# Fitting a minibinder to a bacterial DUF4375 protein

A lone tryptophan sits among glutamates, small hydrophobic residues and a tyrosine at a mostly helical site on a bacterial DUF4375 domain-containing protein. The binder facing it has 64 residues, with an N-terminal loop leading into two helices.

Target sequence: MMTLTQYKKVIKSLTRDELEAHLFEMFKSSKVFKDIESSCWSVESNDELIASLQKRLEKVFWKEQFSLSECKGVLNDYLSRTVDEGTKALMHLAFAAEAAELSAVYGDYGERFYNSLESSAEKFLNYAKLHPDFFSLHETEFENLISTADPLGYGVSDDLGYMMENVRIELGYYDDPDGDK

Starting binder: MIFTRAYLTMRIRRLQKALEELRERLAEVEASGDGDPEEIAQLREQIARAQALIADYRRALAQL

Predicted starting complex, target first:
């Protein structure tokens, strides 16, 4: 297996034209490379990934005998198709929202199910707390998740609310403007 | 954004299918004559929850 050091040596020996030809061939011949490069250079490609994920999650969560493992497998596959951390955060929010909606209709799927929901909600918030404009843009969508989770057991809605409130505290929502502290 | 027009349309369609299945199950349990009162109550609650979600998504869709 070629090491990164060996690979760098090969790449640095290429002319500009040779490097471009290699990149174009990789783009044509590898779906994984094409998905990653598209995600890197196109906001629309990231939106399309999220829309595609939402369709797949609807299909796998709403099967008569759904599998939490299969649902997580779909999420993990889509997470591997992008390098954009904001897009990954939204994929986690989409997973949590689908899980909450299914459970809001049909009821108790047990503690492992709710732990998975909260884990993805937390991953979304871990990104959002470092990106105030991103958090503000998606704040209402997370509030909708909390509302959808309200009828769920195991304290899920309260836990999500607590997580969101901690983010608001960290972002300074309750800082005194006149105190400037 | 994850609450796009396409998403909301898909969710309403899915919830309408779930609602139809729940109503069919409720009719079956009621017709048996020996239906479990807790199951009937649960099915009615699930129907109400599905209806509430559909209404919420319709309002959201109308505002796009």
């Amino acid at each position: 297996m070629m090491t990164l050091t060996q690979y760098k040596k090969v790449i640095k020996s290429l002319t500009r034209d040779e490097l471009e030809a290699h990149l174009f061939e990789m783009f044509k011949s590898s779906k994984v490379f094409k998905d990653i490069e598209s995600s890197c250079w196109s906001v629309e490609s990231n939106d399309e990934l999220i829309a595609s994920l939402q369709k797949r999650l609807e299909k796998v969560f709403w099967k008569e005998q759904f599998s939490l493992s299969e649902c997580k497998g779909v999420l993990n596959d889509y997470l591997s198709r992008t390098v954009d951390e904001g897009t990954k955060a939204l994929m986690h929010l989409a997973f949590a929202a689908e899980a909450a909606e299914l459970s809001a209709v049909y009821g108790d799927y047990g503690e492992r199910f709710y732990n998975s929901l909260e884990s993805s909600a937390e991953k979304f918030l871990n990104y959002a707390k470092l990106h105030p404009d991103f958090f503000s843009l998606h704040e209402t969508e997370f509030e909708n998740l909390i509302s959808t989770a309200d009828p769920l057991g195991y304290g899920v809605s309260d836990d999500l609310g607590y997580m969101m409130e901690n983010v608001r505290i960290e972002l300074g929502y309750y800082d005194d403007p006149d105190g400037d502290k | 954004m994850i609450f796009t027009r396409a998403y909301l349309t898909m969710r309403i369609r899915r919830l309408q299918k779930a609602l139809e299945e729940l109503r069919e199950r409720l009719a079956e349990v009621e017709a048996s004559g020996d239906g479990d009162p807790e199951e009937i109550a649960q099915l009615r609650e699930q129907i109400a929850r599905a209806q509430a979600l559909i209404a919420d998504y319709r309002r959201a869709l109308a505002q796009l």

All structures here are computed, and every verdict on binding rests on a prediction of the interface, not a measurement. Each mutant is made from the running best, initially the starting binder, and compared with it. Swaps are always in the binder, and the partners they touch are in the target.

## 1. What does Leu15 to Ile do?

Leu15, in the first helix, grazes target Trp62, Glu101 and Val105. Predicted affinity is lower with this swap. Ile15 brushes only Trp62, perhaps because branching near the backbone shortens its effective reach.

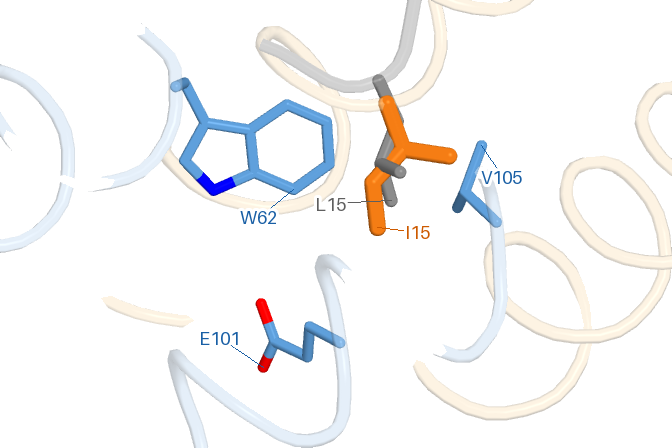
Leu15 to Ile near Trp62, Glu101 and Val105, with the old side chain gray, the new one orange and target residues blue. In every panel, a dashed line is a polar contact in that particular model; some don't hold up in repeat predictions, and the text doesn't count them.

## 2. How does Ala50 to Leu fare?

Ala50, in the second helix, rests against target Val105. Predicted binding is much weaker. The mutant has no reliable docked structure, and the extra bulk may crowd a close approach.

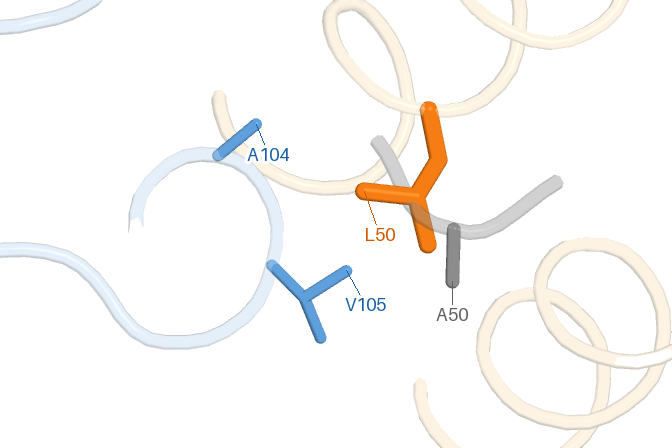
Ala50 to Leu beside target Ala104 and Val105.

## 3. What follows from Phe3 to Glu, Arg14 to Gln and Ala52 to Gly?

Phe3, in the loop, lies against target Glu141 and Asn144, with a backbone hydrogen bond to Glu141. Arg14, in the first helix, leans on Trp62 and forms a salt bridge with Glu58. Ala52 has no lasting partner.

The combination is expected to reduce affinity sharply, and no clear binding mode emerges. An acid beside Glu141, a lost salt bridge and a helix loosened by glycine could all contribute.

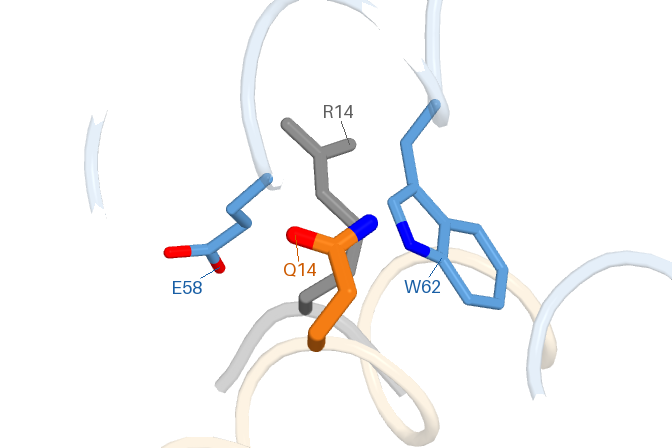
Arg14 to Gln with target Glu58 and Trp62.

## 4. What about Phe3 to Leu, Arg14 to Ile and Gln46 to Asp?

Phe3 and Arg14 face target Glu141 and Glu58, as before. Gln46, in the second helix, contacts Tyr106 and hydrogen-bonds to its backbone.

Predicted binding is greatly reduced, and the binder's placement is uncertain. Isoleucine cannot pair with Glu58 and aspartate may fall short of Tyr106, but the effects cannot be separated.

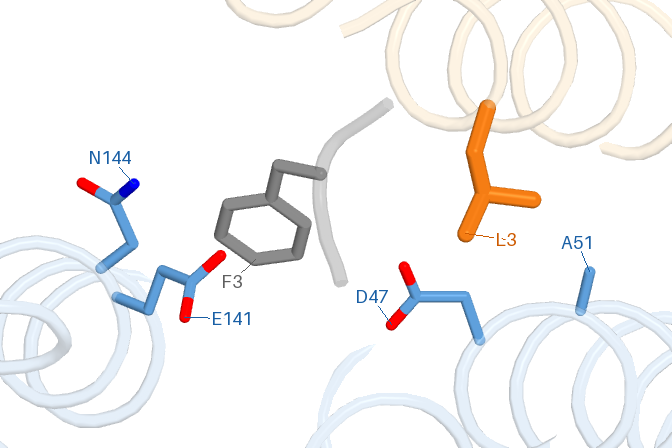
Phe3 to Leu, overlaid on the earlier pose, with target Asp47, Ala51, Glu141 and Asn144.

## 5. How do Ile2 to Val, Leu15 to His and Leu22 to Ser play out?

Ile2 sits on target Leu90, Leu93 and Ala94, its backbone bonded to Gln54 and Glu141. Leu15 grazes the Trp62 area, and Leu22 lies against Tyr106.

Predicted affinity is far lower. Val2 keeps its contacts and His15 hydrogen-bonds to Glu101, but Ser22 lets go of Tyr106, as does the backbone-directed bond from binder Gln46. Losing hydrophobic cover at positions 15 and 22 is a plausible cause.

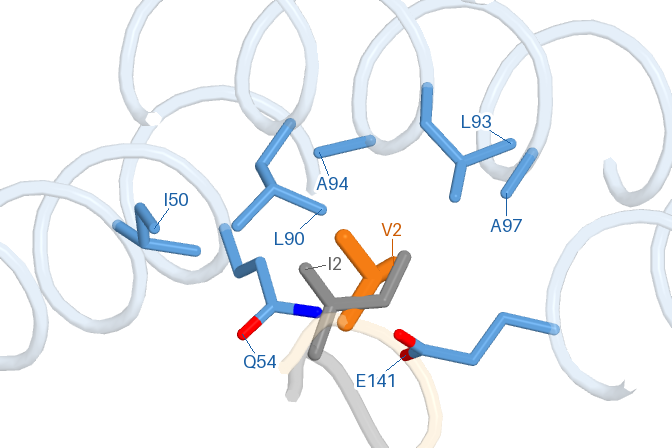
Ile2 to Val among target Gln54, Leu90, Leu93, Ala94 and Glu141.

## 6. What does Leu53 to Val change?

Leu53, in the second helix, lightly touches target Glu101, Ala104, Val105 and Thr148. The swap is predicted to diminish binding. Val53 no longer reaches Val105 or Thr148, which suggests that even light packing matters here.

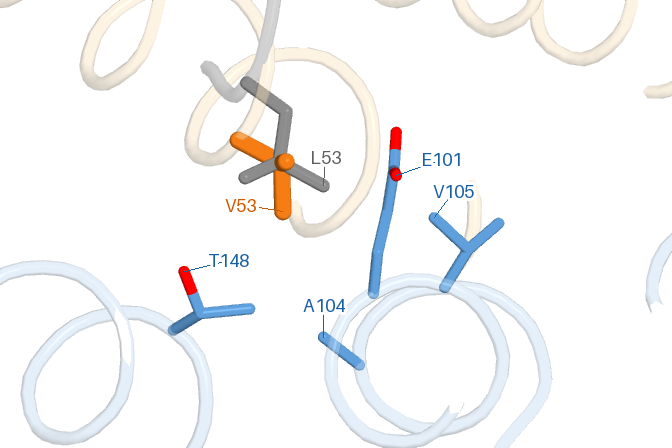
Leu53 to Val with target Glu101, Ala104, Val105 and Thr148.

## 7. Where do Phe3 to Tyr, Arg11 to Tyr and Arg14 to Met lead?

Phe3 contacts target Glu141 and Asn144. Both arginines touch Trp62, with Arg11 bridging to Glu98 and Glu101, and Arg14 to Glu58.

Predicted binding is far weaker, with no dependable pose. Removing positive charge opposite these glutamates is a likely contributor.

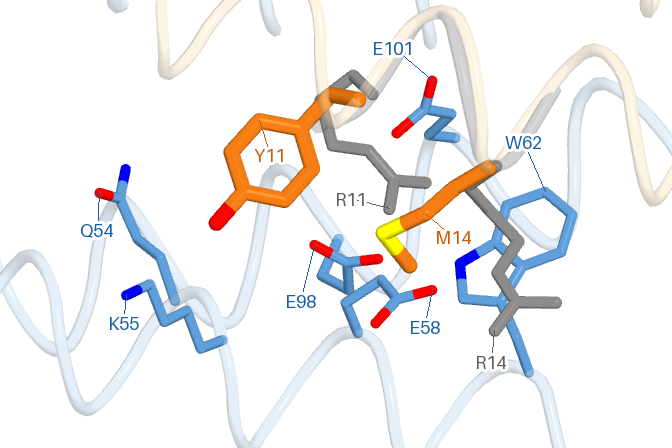
Arg11 to Tyr and Arg14 to Met, overlaid on the earlier pose, near target Glu58, Trp62, Glu98 and Glu101.

## 8. What comes of Ile2 to Leu, Arg14 to Met and Ala50 to Ser?

Ile2 covers the target's Leu93 patch, Arg14 pairs with Glu58, and Ala50 meets Val105. These swaps are expected to reduce affinity greatly. The complex is too uncertain to read contacts from, though methionine cannot form the salt bridge and serine puts a polar group by a hydrophobic partner.

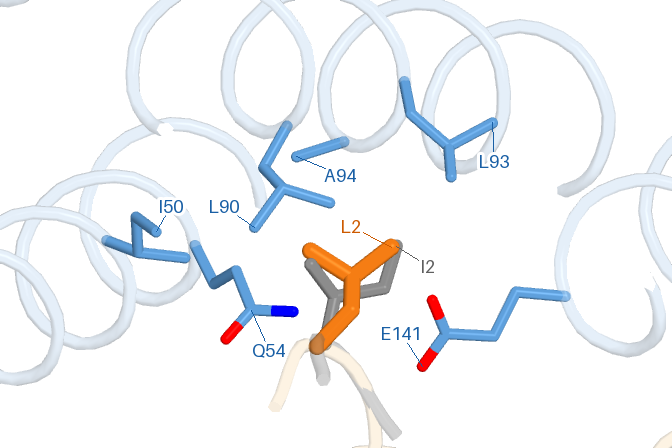
Ile2 to Leu near target Leu90, Leu93 and Ala94.

## 9. How do Ile2 to Val, Leu15 to Phe and Tyr57 to His fare?

Ile2 occupies the target's Leu93 patch, Leu15 skims Trp62, Glu101 and Val105, and Tyr57 both touches and hydrogen-bonds to Glu101.

Predicted affinity is higher, and this mutant becomes the running best. Val2 preserves its contacts and His57 keeps the hydrogen bond, while Phe15 packs properly where leucine only skimmed. The ring may fill that space better, though no swap is tested alone.

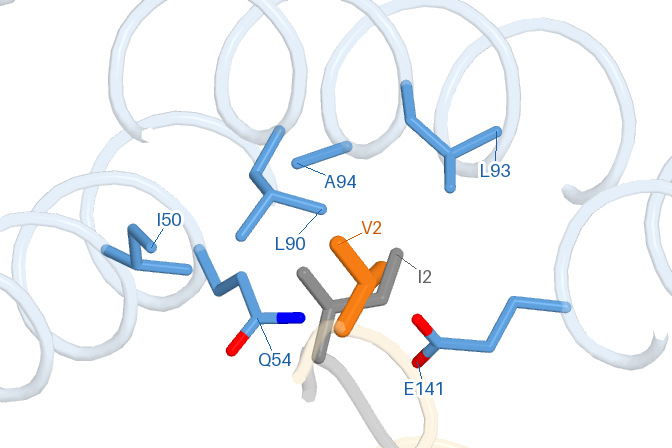
Ile2 to Val with target Gln54, Leu90, Leu93, Ala94 and Glu141.

## 10. What happens with Val2 to Ala, Glu21 to Asp and Ala50 to Glu?

Val2 holds the target's Leu93 patch, while Glu21 brushes Tyr106 and Ala50 now just brushes Val105.

Predicted binding is much reduced. The binder shifts, Ala2 has no stable partner, and binder Met1 and Phe3 leave target Glu141. Asp21 gains a hydrogen bond to Tyr106 and Glu50 still skims Val105, so the dislodged loop may be the main cost.

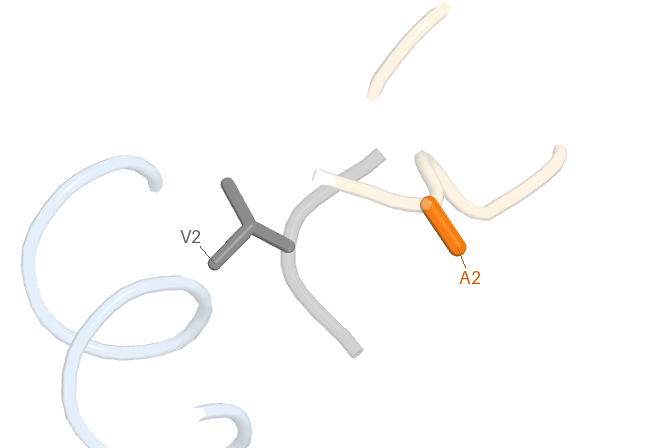
Val2 to Ala, with the old binder overlaid on the new pose and no target residue close enough to draw.

## 11. What do Arg11 to Lys, Phe15 to Trp and Arg49 to Leu do?

Arg11 bridges to target Glu98 and Glu101, and Phe15 lies against Trp62, Glu101 and Val105. Arg49 hydrogen-bonds to the backbone of Ala104 and Val105.

The set is predicted to diminish binding markedly. Lys11 keeps its salt bridges, but the binder moves: Trp15 loses Trp62, and Leu49 trades hydrogen bonds for packing against Thr148 and Pro151. An oversized ring or those missing bonds could be responsible.

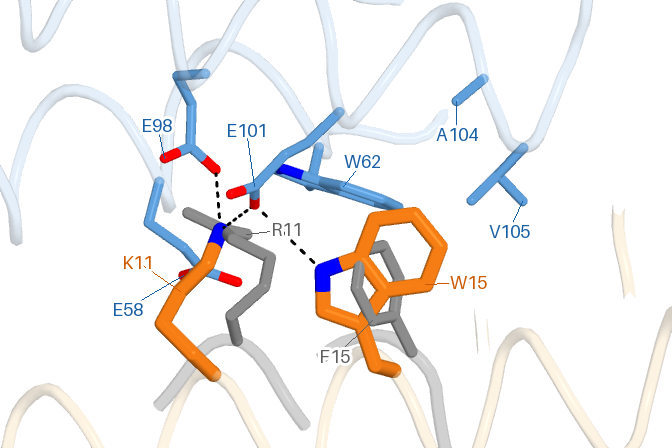
Arg11 to Lys and Phe15 to Trp near target Trp62, Glu98, Glu101 and Val105.

## 12. What about Tyr7 to Phe, Arg14 to Lys and Leu22 to Ala?

Along the first helix, Tyr7 touches target Gln54 and hydrogen-bonds to Glu101, Arg14 engages Glu58 and Trp62, and Leu22 meets Tyr106.

Predicted affinity is much lower, and docking is unresolved. The charge survives, but the lost hydroxyl, guanidinium group or leucine bulk could each matter.

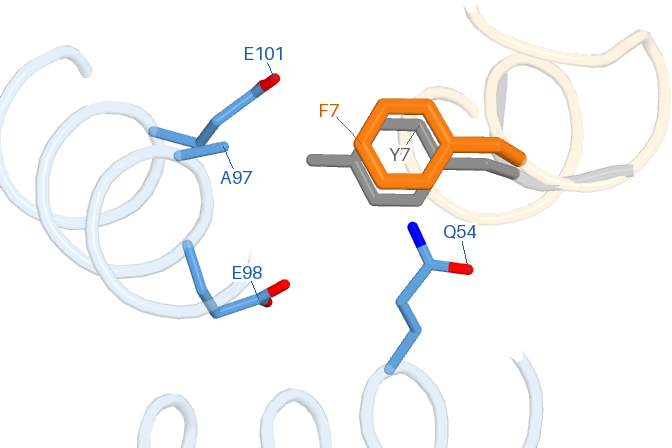
Tyr7 to Phe, overlaid on the earlier pose, with target Gln54, Ala97, Glu98 and Glu101.

## 13. How do Val2 to Ala, Phe3 to Asn and Arg14 to Gly turn out?

Val2 covers the target's Leu93 patch, Phe3 contacts Ala97, Glu141 and Asn144, and Arg14 spans Glu58 and Trp62. Predicted binding is greatly weakened, leaving no credible pose. Each swap shrinks an interface side chain, which probably strips away too much contact.

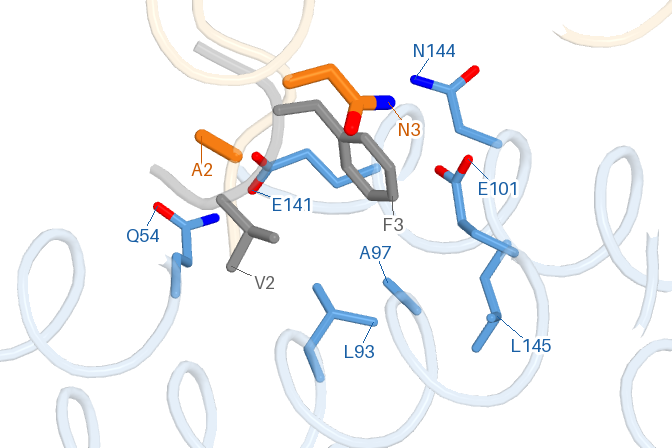
Phe3 to Asn and Val2 to Ala, overlaid on the earlier pose, near target Leu93, Ala97, Glu141 and Asn144.

## 14. What follows from Val2 to Leu, Phe3 to Glu and Leu53 to Phe?

Val2 and Phe3 hold the loop by target Leu93 and Glu141, and Leu53 now rests on Ala104 and Val105. A large drop in affinity is predicted, with no settled placement. Repulsion from Glu141 and crowding at position 53 are both possible.

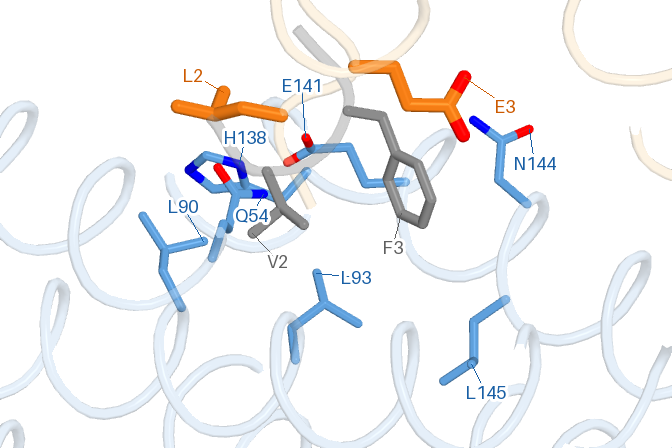
Val2 to Leu and Phe3 to Glu, overlaid on the earlier pose, near target Leu90, Leu93, Glu141 and Asn144.

## 15. What does Leu53 to Phe do alone?

Only the leucine against target Ala104 and Val105 changes. Predicted binding is far weaker, again without a reliable pose, so this swap could by itself account for the previous result. With valine apparently too short and phenylalanine too bulky, the space seems sized for leucine.

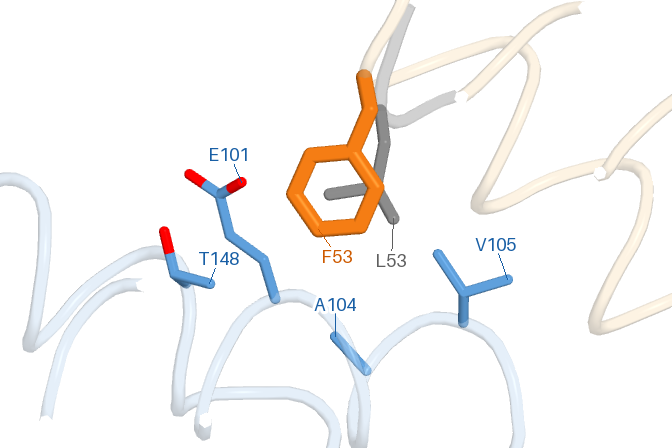
Leu53 to Phe with target Glu101, Ala104, Val105 and Thr148.

## 16. What does Arg11 to Lys do alone?

Arg11 forms salt bridges with target Glu98 and Glu101. The swap is expected to enhance affinity, and it joins the running best. Lys11 keeps the bridges and shifts its packing from Glu101 to Glu98. Contacts elsewhere are both gained and lost, so they do not clearly explain the gain, but lysine is unlikely to be what hurt mutant 11.

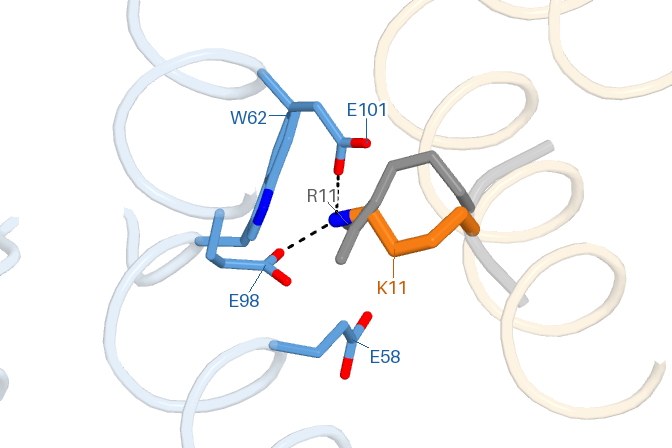
Arg11 to Lys with target Glu58, Trp62, Glu98 and Glu101.

## 17. How do Thr4 to Asp, Glu21 to Asp and Gln46 to Phe fare?

Thr4, in the loop, has no regular partner. Glu21 brushes target Tyr106, while Gln46 touches it and bonds to its backbone.

Predicted binding is improved, and all three swaps are kept. Asp4 stays out of contact and Asp21 only grazes Tyr106, but Phe46 spreads across Val105, Tyr106 and Gly107. That broader packing may outweigh the lost hydrogen bond. The loop also rearranges, with binder Met1 moving onto target Leu93 and Ala94, so the credit remains uncertain.

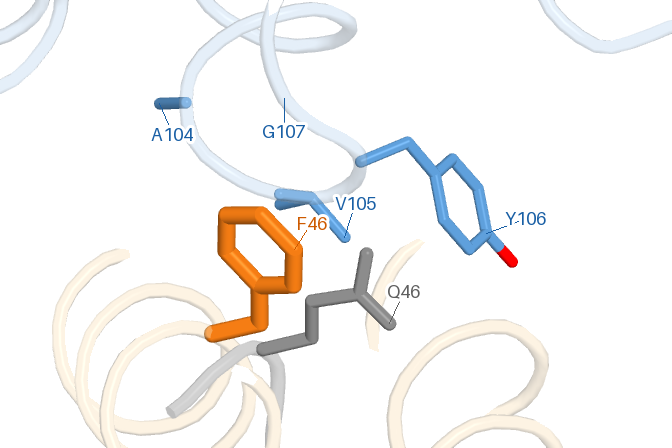
Gln46 to Phe with target Ala104, Val105, Tyr106 and Gly107.

## What this target wants

Mutant 17 is the best overall, with a confidently modelled interface and much higher predicted affinity than the start. It carries Val2, Asp4, Lys11, Phe15, Asp21, Phe46 and His57.

Final binder: MVFDRAYLTMKIRRFQKALEDLRERLAEVEASGDGDPEEIAQLREFIARAQALIADHRRALAQL

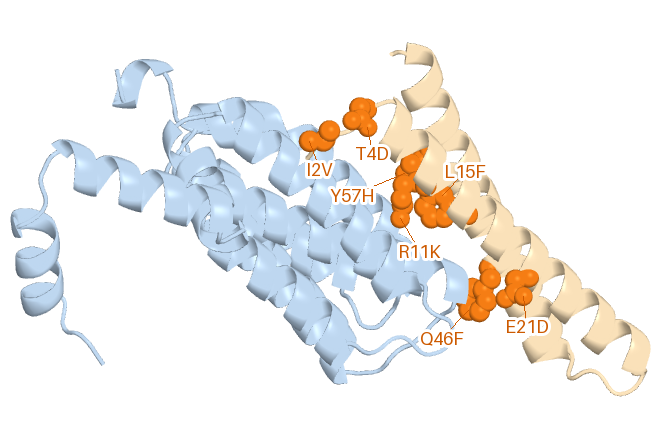
The final complex, with the target pale blue, the binder pale orange and side chains that differ from the start as orange spheres.

The predictions favor a hydrophobic N-terminal loop. Binder Met1 covers target Leu93, Ala94 and Ala97, Val2 meets Asp47, Ile50 and Ala51, and Phe3 lies on Glu141, with the loop backbone bonding to Gln54 and Glu141.

In the first helix, they favor positive charge facing the target's glutamates: Lys11 for Glu98 and Glu101, and Arg14 for Glu58. Binder Tyr7 and Met10 add packing around target Gln54 and Lys55, and Phe15 supplies a ring against Trp62. Around target Tyr106, they favor hydrophobic cover from binder Ala18, Leu22 and Phe46, with Arg49 bonding to the backbone of target Ala104.

They disfavor isoleucine at binder position 15, leucine at the apparently cramped position 50, and valine or phenylalanine in place of Leu53. Every mutant replacing Phe3 or Arg14 also loses its predicted pose, so both are best kept, although neither is ever swapped alone.